# Design review: a minibinder against a Streptomyces DUF1508 protein

The binder covers an arginine-rich surface on a DUF1508 domain-containing protein from Streptomyces. This surface comprises one face of a helix, the loop leading into it, and neighbouring loops that include the amino terminus.

Target sequence: MSTTRCLVDSGADGRYGWRLVAQNGRVVARSGGCYDDHGQCRDAFLALCAGHAAMAGGVQHAAGGSGWVWLLRDAEGRTAALSGRSYERHSTCRTAYQRFRALLAVEGQRWTATSLW

Starting minibinder, 94 residues: HRPLSRDEQDLFDELTDENDEIFQKNGIDVEDISDKNRLVYLLVRAVMKEDAGAAAGLFRRFLKANGVSAEKRRAAAAAFAAVLARIFEDRRRD

A model of the two together, with the target as the first chain:
Amino acid sequence: MSTTRCLVDSGADGRYGWRLVAQNGRVVARSGGCYDDHGQCRDAFLALCAGHAAMAGGVQHAAGGSGWVWLLRDAEGRTAALSGRSYERHSTCRTAYQRFRALLAVEGQRWTATSLW
Amino acid sequence: HRPLSRDEQDLFDELTDENDEIFQKNGIDVEDISDKNRLVYLLVRAVMKEDAGAAAGLFRRFLKANGVSAEKRRAAAAAFAAVLARIFEDRRRD
Repeated sequence: MSTTRCLVDSGADGRYGWRLVAQNGRVVARSGGCYDDHGQCRDAFLALCAGHAAMAGGVQHAAGGSGWVWLLRDAEGRTAALSGRSYERHSTCRTAYQRFRALLAVEGQRWTATSLW
Repeated sequence: HRPLSRDEQDLFDELTDENDEIFQKNGIDVEDISDKNRLVYLLVRAVMKEDAGAAAGLFRRFLKANGVSAEKRRAAAAAFAAVLARIFEDRRRD
């Protein structure tokens, strides 16, 4: 059950992001922003897992084209989490969002404990 | 065995998650990840053909082939039927 883990990587610009990756390699969720170093990125994921219940989110149109994404915003309005990809159908995206919120509530602390920081 | 369309990949991911939840809730342990993925691939094809009977049949046969007890098969099949009903309703509304 609990093989989903958080991976922190830097991109081409040297900035860091996280991806929550299921056992089969599917990216369940990813960071909404970029971070200056690994520690800041890790801390952002920890903050998501600790503070998710107060955060608001939902489904919206993908910014760059067709499809739907979901996002979750912190109290300051920053994107704390974003869907791993876009979805063709609103309903599929909504289901993915609802499942992510449920999973975060049940598994979030475990993800922080099992991830390789 | 062609690449899945985006809609098909979305459905594959959804059915994977739903199947895993059903298996966990009913104490069903399917060791072979490839077999689980093959089931989901076939389920996607059945749903895209709007063939609820084929999808339900595939799911039941998979459970039997994996040695799942009759009691657990009935509970899991009922749960899967509910998943199918929701998926078809959602796709009708979209």

All structures and binding changes described here are computational predictions, not experimental observations.

At the start, binder helix 1 presents a row of acidic side chains to target Arg26, Arg85, Arg89 and Arg99. Binder helix 2 rests Ile33 against target Gln23, while the end of helix 4 and the tail meet target Arg89, Ser91 and Arg94. Each round makes several replacements together in the parent, the best design so far. Residues belong to the binder unless marked as the target's.

## Helices 1 and 2

Round 1 combines Glu14Leu in helix 1 with Lys36Phe in helix 2, and binding is expected to fall sharply. In the parent, Glu14 lies against target Thr95 and Lys36 has no stable partner. The variant cannot be placed reliably on the target, so its contacts offer no explanation. The starting design stays as parent.

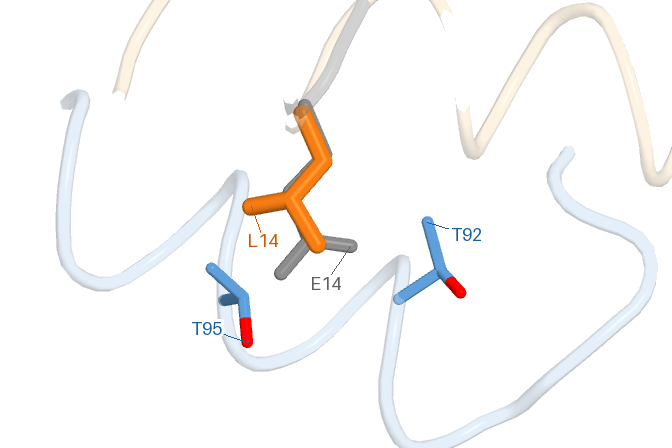
Glu14Leu is laid onto the parent's pose near target Thr92 and Thr95, with the old side chain gray, the new one orange and target residues blue. Here and below, any dashes link polar atoms that lie close in one sampled model; only those that persist from model to model count as bonds in the text.

In round 2, introducing Asp13Gln and Gln24Tyr into helix 1 greatly weakens predicted binding. Asp13 sits against target Arg26 and forms a salt bridge with target Arg85, whereas Gln24 only grazes target Met1. Glutamine cannot supply that charge pair, a plausible cost, but no dependable complex emerges and the tyrosine may also contribute.

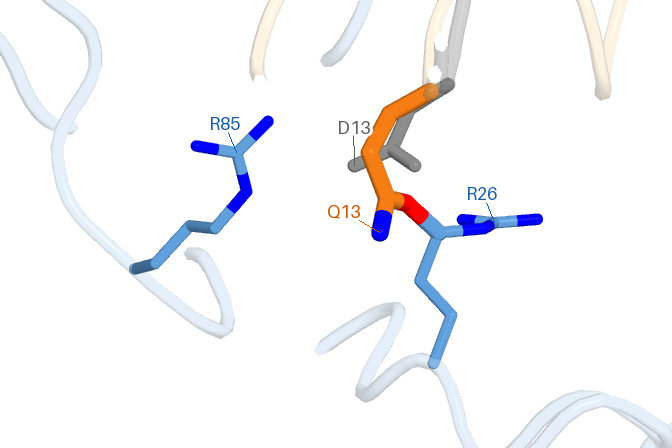
Asp13Gln is shown with target Arg26 and Arg85.

Round 3 makes Thr16Ser, Gln24Lys, Asp35Ala and Lys36Phe, and the prediction is much stronger binding. Thr16 only brushes target Asn24, but the smaller Ser16 hydrogen-bonds to it and rests against target Arg26. Position 24 goes from a faint contact with target Met1 to a salt bridge with target Glu107, which suits lysine's reach and charge. On helix 2, Phe36 gains packing against target Asn24, while position 35 remains unengaged.

Elsewhere, Gln9, Asp17 and Ile33 gain contacts, and Glu18 loses its salt bridge to target Arg99. No single replacement can take the credit, and all four pass into the new parent.

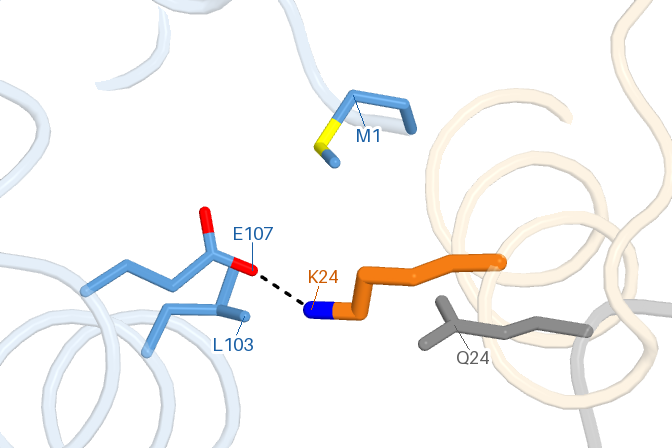
Gln24Lys is shown with target Met1, Leu103 and Glu107.

## The end of helix 4 and the helix 2 contact

Round 4 pairs Asp90His with Arg91Glu, and the variant is modelled to bind far more weakly than the parent. Arg91 packs against target Arg89 despite their like charges, and Glu91 turns this into a salt bridge. His90, however, loses the contact that Asp90 makes with target Ser91. The lost packing may outweigh the new attraction, so an apparent charge repair is no guarantee of a better design.

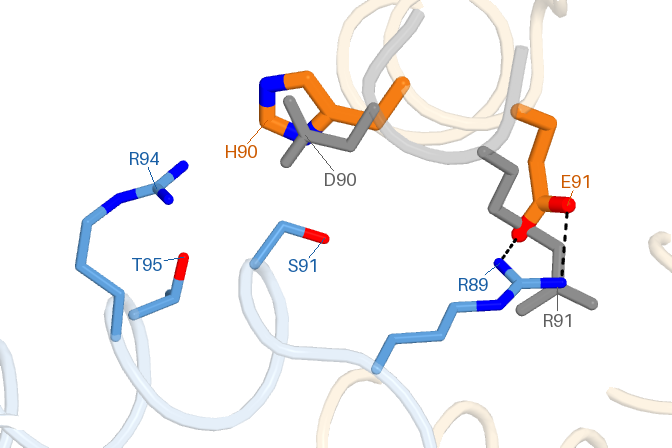
Asp90His and Arg91Glu are shown with target Arg89, Ser91, Arg94 and Thr95.

With Ile33Thr and Asp90His in round 5, binding is expected to drop steeply. The parent's Ile33 packs against target Gln23 and Asn24, and threonine offers less nonpolar surface for that job. Histidine again replaces the aspartate beside target Ser91. Its presence in both losses makes it suspect, although this variant has no trustworthy bound arrangement to inspect.

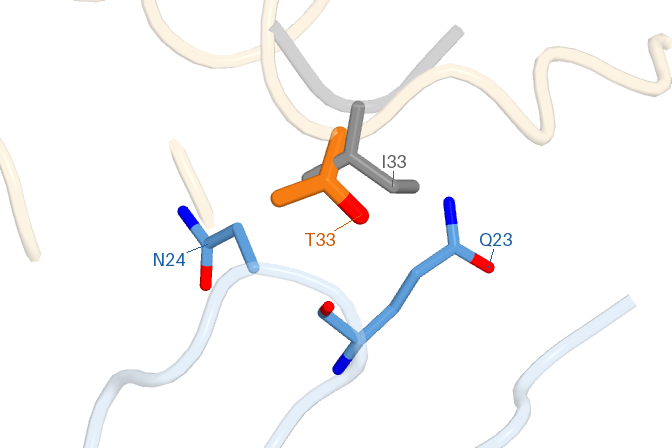
Ile33Thr is laid onto the parent's pose beside target Gln23 and Asn24.

## The target loop from Arg85 to Arg89

When round 6 introduces Asp10Tyr and Ile33Gln, predicted binding is severely weakened. Asp10, on helix 1, pairs with target Arg85, packs against target Tyr87, Glu88 and Thr92, and hydrogen-bonds to the backbone of target Glu88 and Arg89. A bulky neutral ring is unlikely to reproduce that network, and Gln33 also makes the helix 2 contact more polar. The model finds no convincing placement.

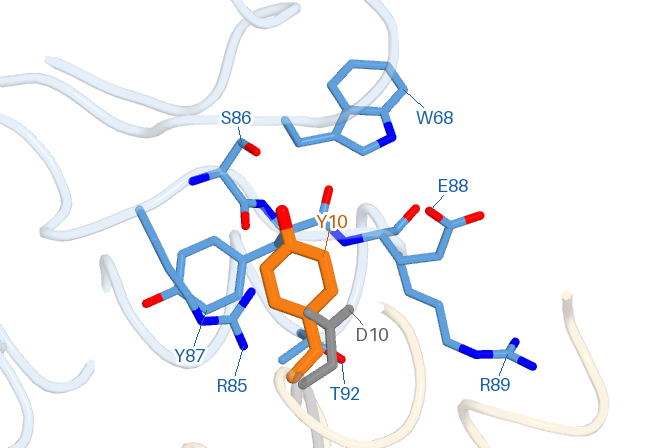
Asp10Tyr is laid onto the parent's pose beside target Trp68, Arg85 through Arg89, and Thr92.

For round 7, with Ser16Met, Arg74Ala, Phe88Leu and Asp94Gln, the prediction is a large loss of binding. In the parent, Ser16 hydrogen-bonds to target Asn24, and the terminal Asp94 pairs with target Arg89 and hydrogen-bonds to target Ser91. The hydroxyl and the side-chain charge both disappear. Arg74 and Phe88 on helix 4 have no lasting target contact, though they could matter to the fold. The variant's position is too uncertain to separate these possibilities.

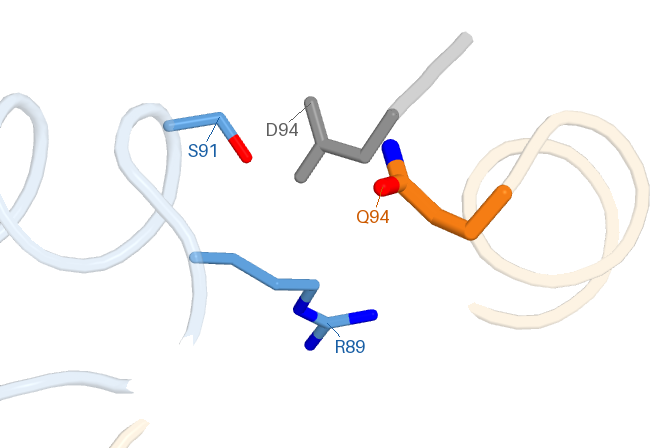
Asp94Gln is shown with target Arg89 and Ser91.

Round 8 carries Asp7Thr, Gln9Ile, Glu14Asn and Arg91Lys, and this variant is computed to bind much less tightly. In the parent, Asp7 forms a salt bridge with target Arg89 and Arg91 lies against the same residue. Gln9 contacts target Arg85, and Glu14 skims target Thr92 and Thr95. Removing the Asp7 charge could hurt, as could putting beta-branched residues into helix 1, but no reliable complex supports either inference.

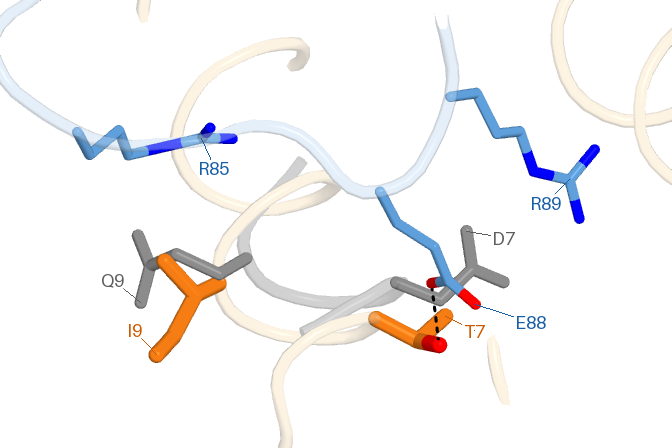
Asp7Thr and Gln9Ile are shown with target Arg85, Glu88 and Arg89.

## The edges of the interface

Once Lys24Phe and Ile33Tyr are made in round 9, binding is expected to decrease. Phe24 packs against target Met1 in place of lysine's salt bridge to target Glu107, while Tyr33 keeps isoleucine's contacts with target Gln23 and Asn24. Asn37 and Arg91 gain hydrogen bonds, yet the parent stands. The lost charge pair is a plausible cause, though the larger ring at position 33 cannot be cleared.

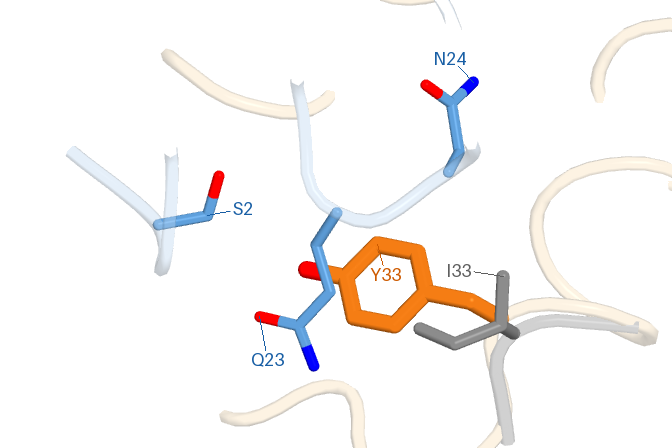
Ile33Tyr is shown with target Ser2, Gln23 and Asn24.

Round 10 introduces Arg6Asn, Phe12Ile, Asp17Glu and Asp90Thr, leaving predicted binding much weaker. The parent's Arg6 hydrogen-bonds to target Ser86 and pairs with target Glu88, using a reach and charge that asparagine lacks. The other replacements alter Phe12 against target Arg26, Asp17 between target Arg26 and Arg99, and Asp90 against target Ser91. Without a well-defined complex, the cause remains open.

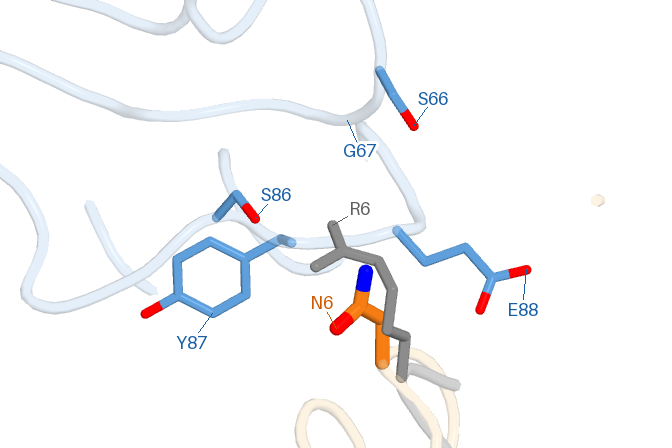
Arg6Asn is shown with target Ser66, Gly67, Ser86, Tyr87 and Glu88.

Round 11 makes Gln9Glu and Phe36Ile, and the prediction is improved binding. Glu9 keeps a backbone hydrogen bond to target Arg85 but loses glutamine's packing there. Ile36 only brushes target Gln23, where Phe36 lay against target Asn24. These lighter contacts do not explain the gain. Added negative charge near a basic surface may help, as may the return of the salt bridge from Glu18 to target Arg99. Both replacements join the parent.

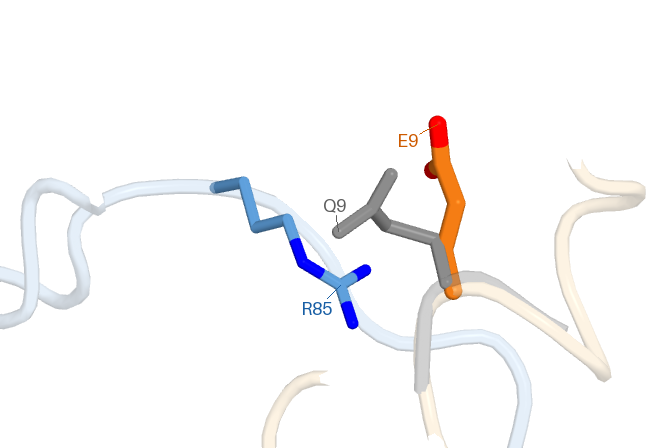
Gln9Glu is shown with target Arg85.

## Helix 1 and helix 4 along the target's arginines

The round 12 variant, with Asp10Val, Glu18Leu, Ile36Trp and Asp90Ser, is modelled to bind far more weakly. Valine cannot make the side-chain polar bonds that tie Asp10 to target Arg85 and the adjoining backbone, nor can leucine pair with target Arg99. Tryptophan adds bulk near target Gln23, and serine shortens the side chain at target Ser91. No credible docking results, and the loss of three acids is a reasonable suspect.

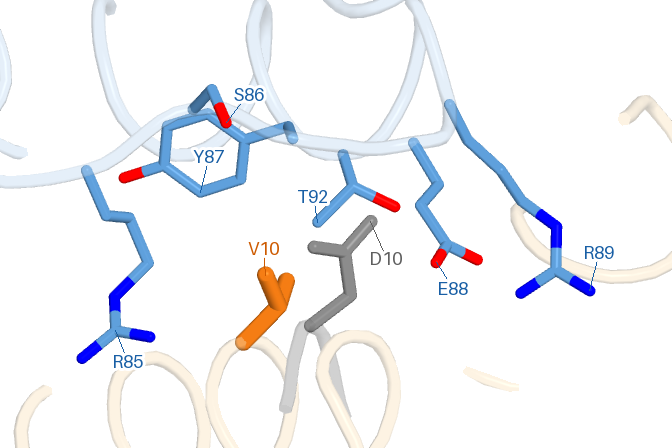
Asp10Val is shown with target Arg85 through Arg89 and Thr92.

With Asp17Phe, Glu18Thr, Ile33Met and Arg91Val in round 13, binding is expected to decline greatly. Phe17 keeps contact with target Arg99 and adds target Val28, but gives up the salt bridge to target Arg26, which now pairs with Glu9. Thr18 loses the salt bridge to target Arg99, Met33 holds target Gln23 but not Asn24, and Val91 scarcely reaches target Arg89. Asp7 also comes near the like-charged target Glu88. The damage may be spread over several sites.

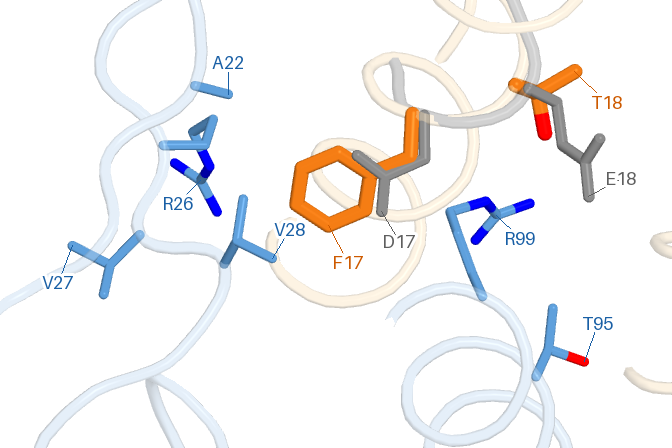
Asp17Phe and Glu18Thr are shown with target residues including Arg26, Val28, Thr95 and Arg99.

Introducing Ser16Met and Lys24Val in round 14 weakens predicted binding by a wide margin. Met16 packs against target Asn24, which Ser16 only grazes in this parent. Val24 retains contact with target Met1 but loses the salt bridge to target Glu107. Arg6 also loses a hydrogen bond to the backbone of target Tyr87, and Phe12 leaves target Arg26. As in round 9, a nonpolar residue at position 24 accompanies a loss, suggesting that lysine suits this edge better.

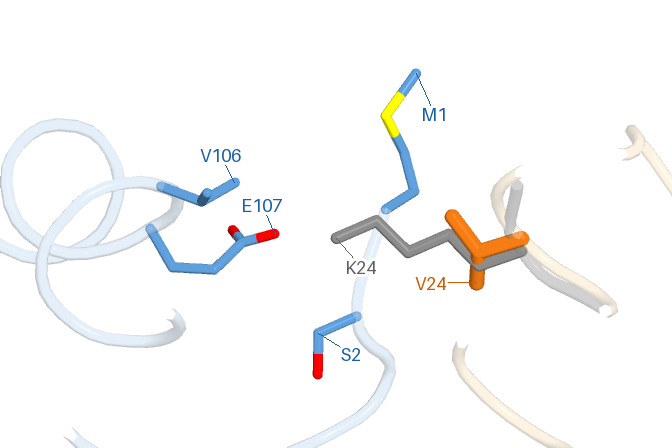
Lys24Val is shown with target Met1, Ser2, Val106 and Glu107.

Round 15 combines Asp7Val, Glu14Tyr, Glu18Ala and Asp94Gln, and the prediction is much poorer binding. The parent's Asp7 and Asp94 both pair with target Arg89, Glu18 pairs with target Arg99, and Glu14 lightly touches target Thr92 and Thr95. Neutralizing all four probably erodes the charge match, although the variant has no secure placement in which to check this.

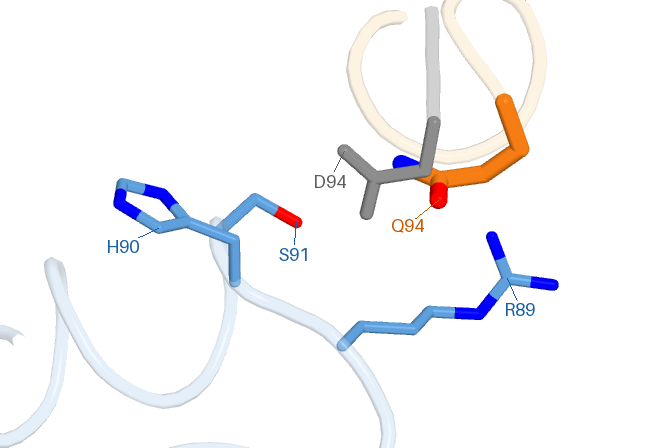
Asp94Gln is laid onto the parent's pose beside target Arg89, His90 and Ser91.

Round 16 pairs Asp17Ala with Asp90Gln, and the variant is computed to bind more tightly than the parent. Ala17 gives up the salt bridge to target Arg26 but still rests against target Arg99. Gln90 keeps the packing at target Ser91 and, being longer than aspartate, reaches a hydrogen bond with target Arg94.

Nearby, Asp10 gains a hydrogen bond to target Thr92, and Asp13 trades its salt bridge with target Arg85 for packing and a hydrogen bond with target Tyr87. Glu9 and Phe12 lose contacts. Alanine's preference for helices, the glutamine bond or this resettling could each contribute. Both replacements are carried forward.

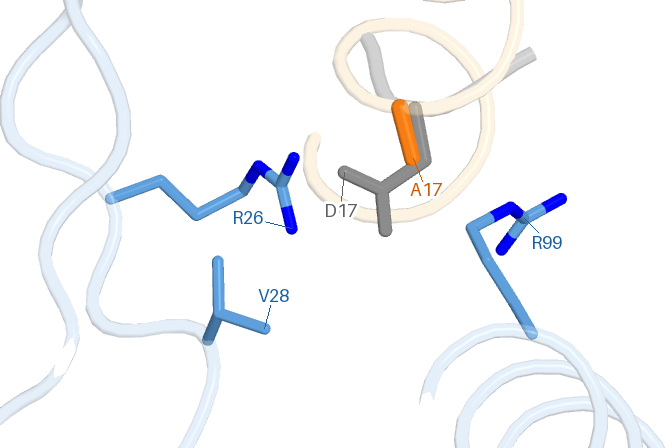
Asp17Ala is shown with target Arg26, Val28 and Arg99.

## The loop into helix 2

With Glu31Asp and Ile33Val in round 17, binding is expected to stay about level. Glu31 in the loop has no stable partner, and Asp31 only skims target Met1 and Gln23. Val33 preserves the packing against target Gln23 and Asn24, suggesting that a smaller branched side chain can serve. Asp29 gains a hydrogen bond to the backbone of target Met1 with no clear net benefit, and the parent is retained.

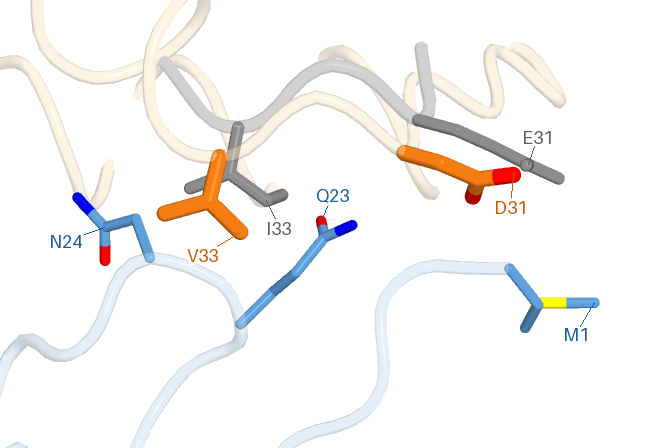
Ile33Val and Glu31Asp are shown with target Met1, Gln23 and Asn24.

## The whole interface

The best design overall comes from round 16: HRPLSRDEEDLFDELSAENDEIFKKNGIDVEDISAINRLVYLLVRAVMKEDAGAAAGLFRRFLKANGVSAEKRRAAAAAFAAVLARIFEQRRRD

It differs from the start by Gln9Glu, Thr16Ser, Asp17Ala, Gln24Lys, Asp35Ala, Lys36Ile and Asp90Gln. Its predicted binding is far stronger, and its interface is modelled with confidence.

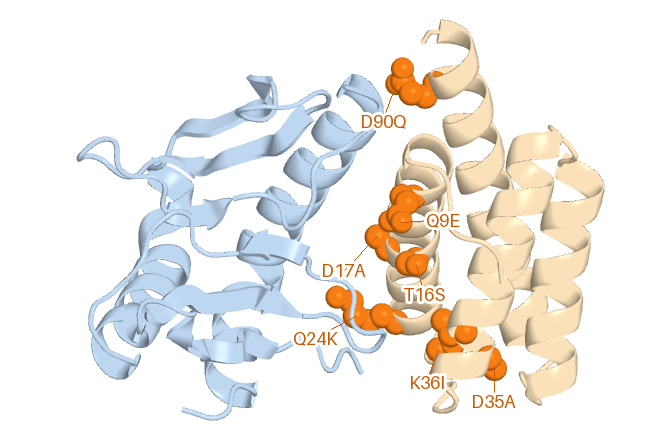
The final complex shows the target in pale blue and the binder in pale orange, with side chains that differ from the start as orange spheres.

The predictions favor short acidic side chains around the target loop from Arg85 to Arg89. Asp10 is central, engaging target Arg85, Thr92 and the loop backbone. Asp7 and Asp94 pair with target Arg89, Asp13 with target Arg26, and Glu18 with target Arg99, while a long basic residue at position 6 meets target Glu88. Acids are not needed everywhere: a small alanine at position 17 and a neutral, hydrogen-bonding glutamine at position 90 are favored together.

At the edges, the predictions favor isoleucine or valine at position 33, against target Gln23 and Asn24. They also favor lysine at position 24, although in the final complex it rests on target Met1 without its earlier salt bridge. Arg91 is worth keeping despite its like-charged neighbour, since every variant replacing it fares much worse.

The predictions argue against stripping the acids that face the target loop, placing nonpolar residues at positions 10, 18 or 24, and using methionine at 16 or histidine at 90. Because no replacement is tested alone, each of these preferences is an inference from combinations.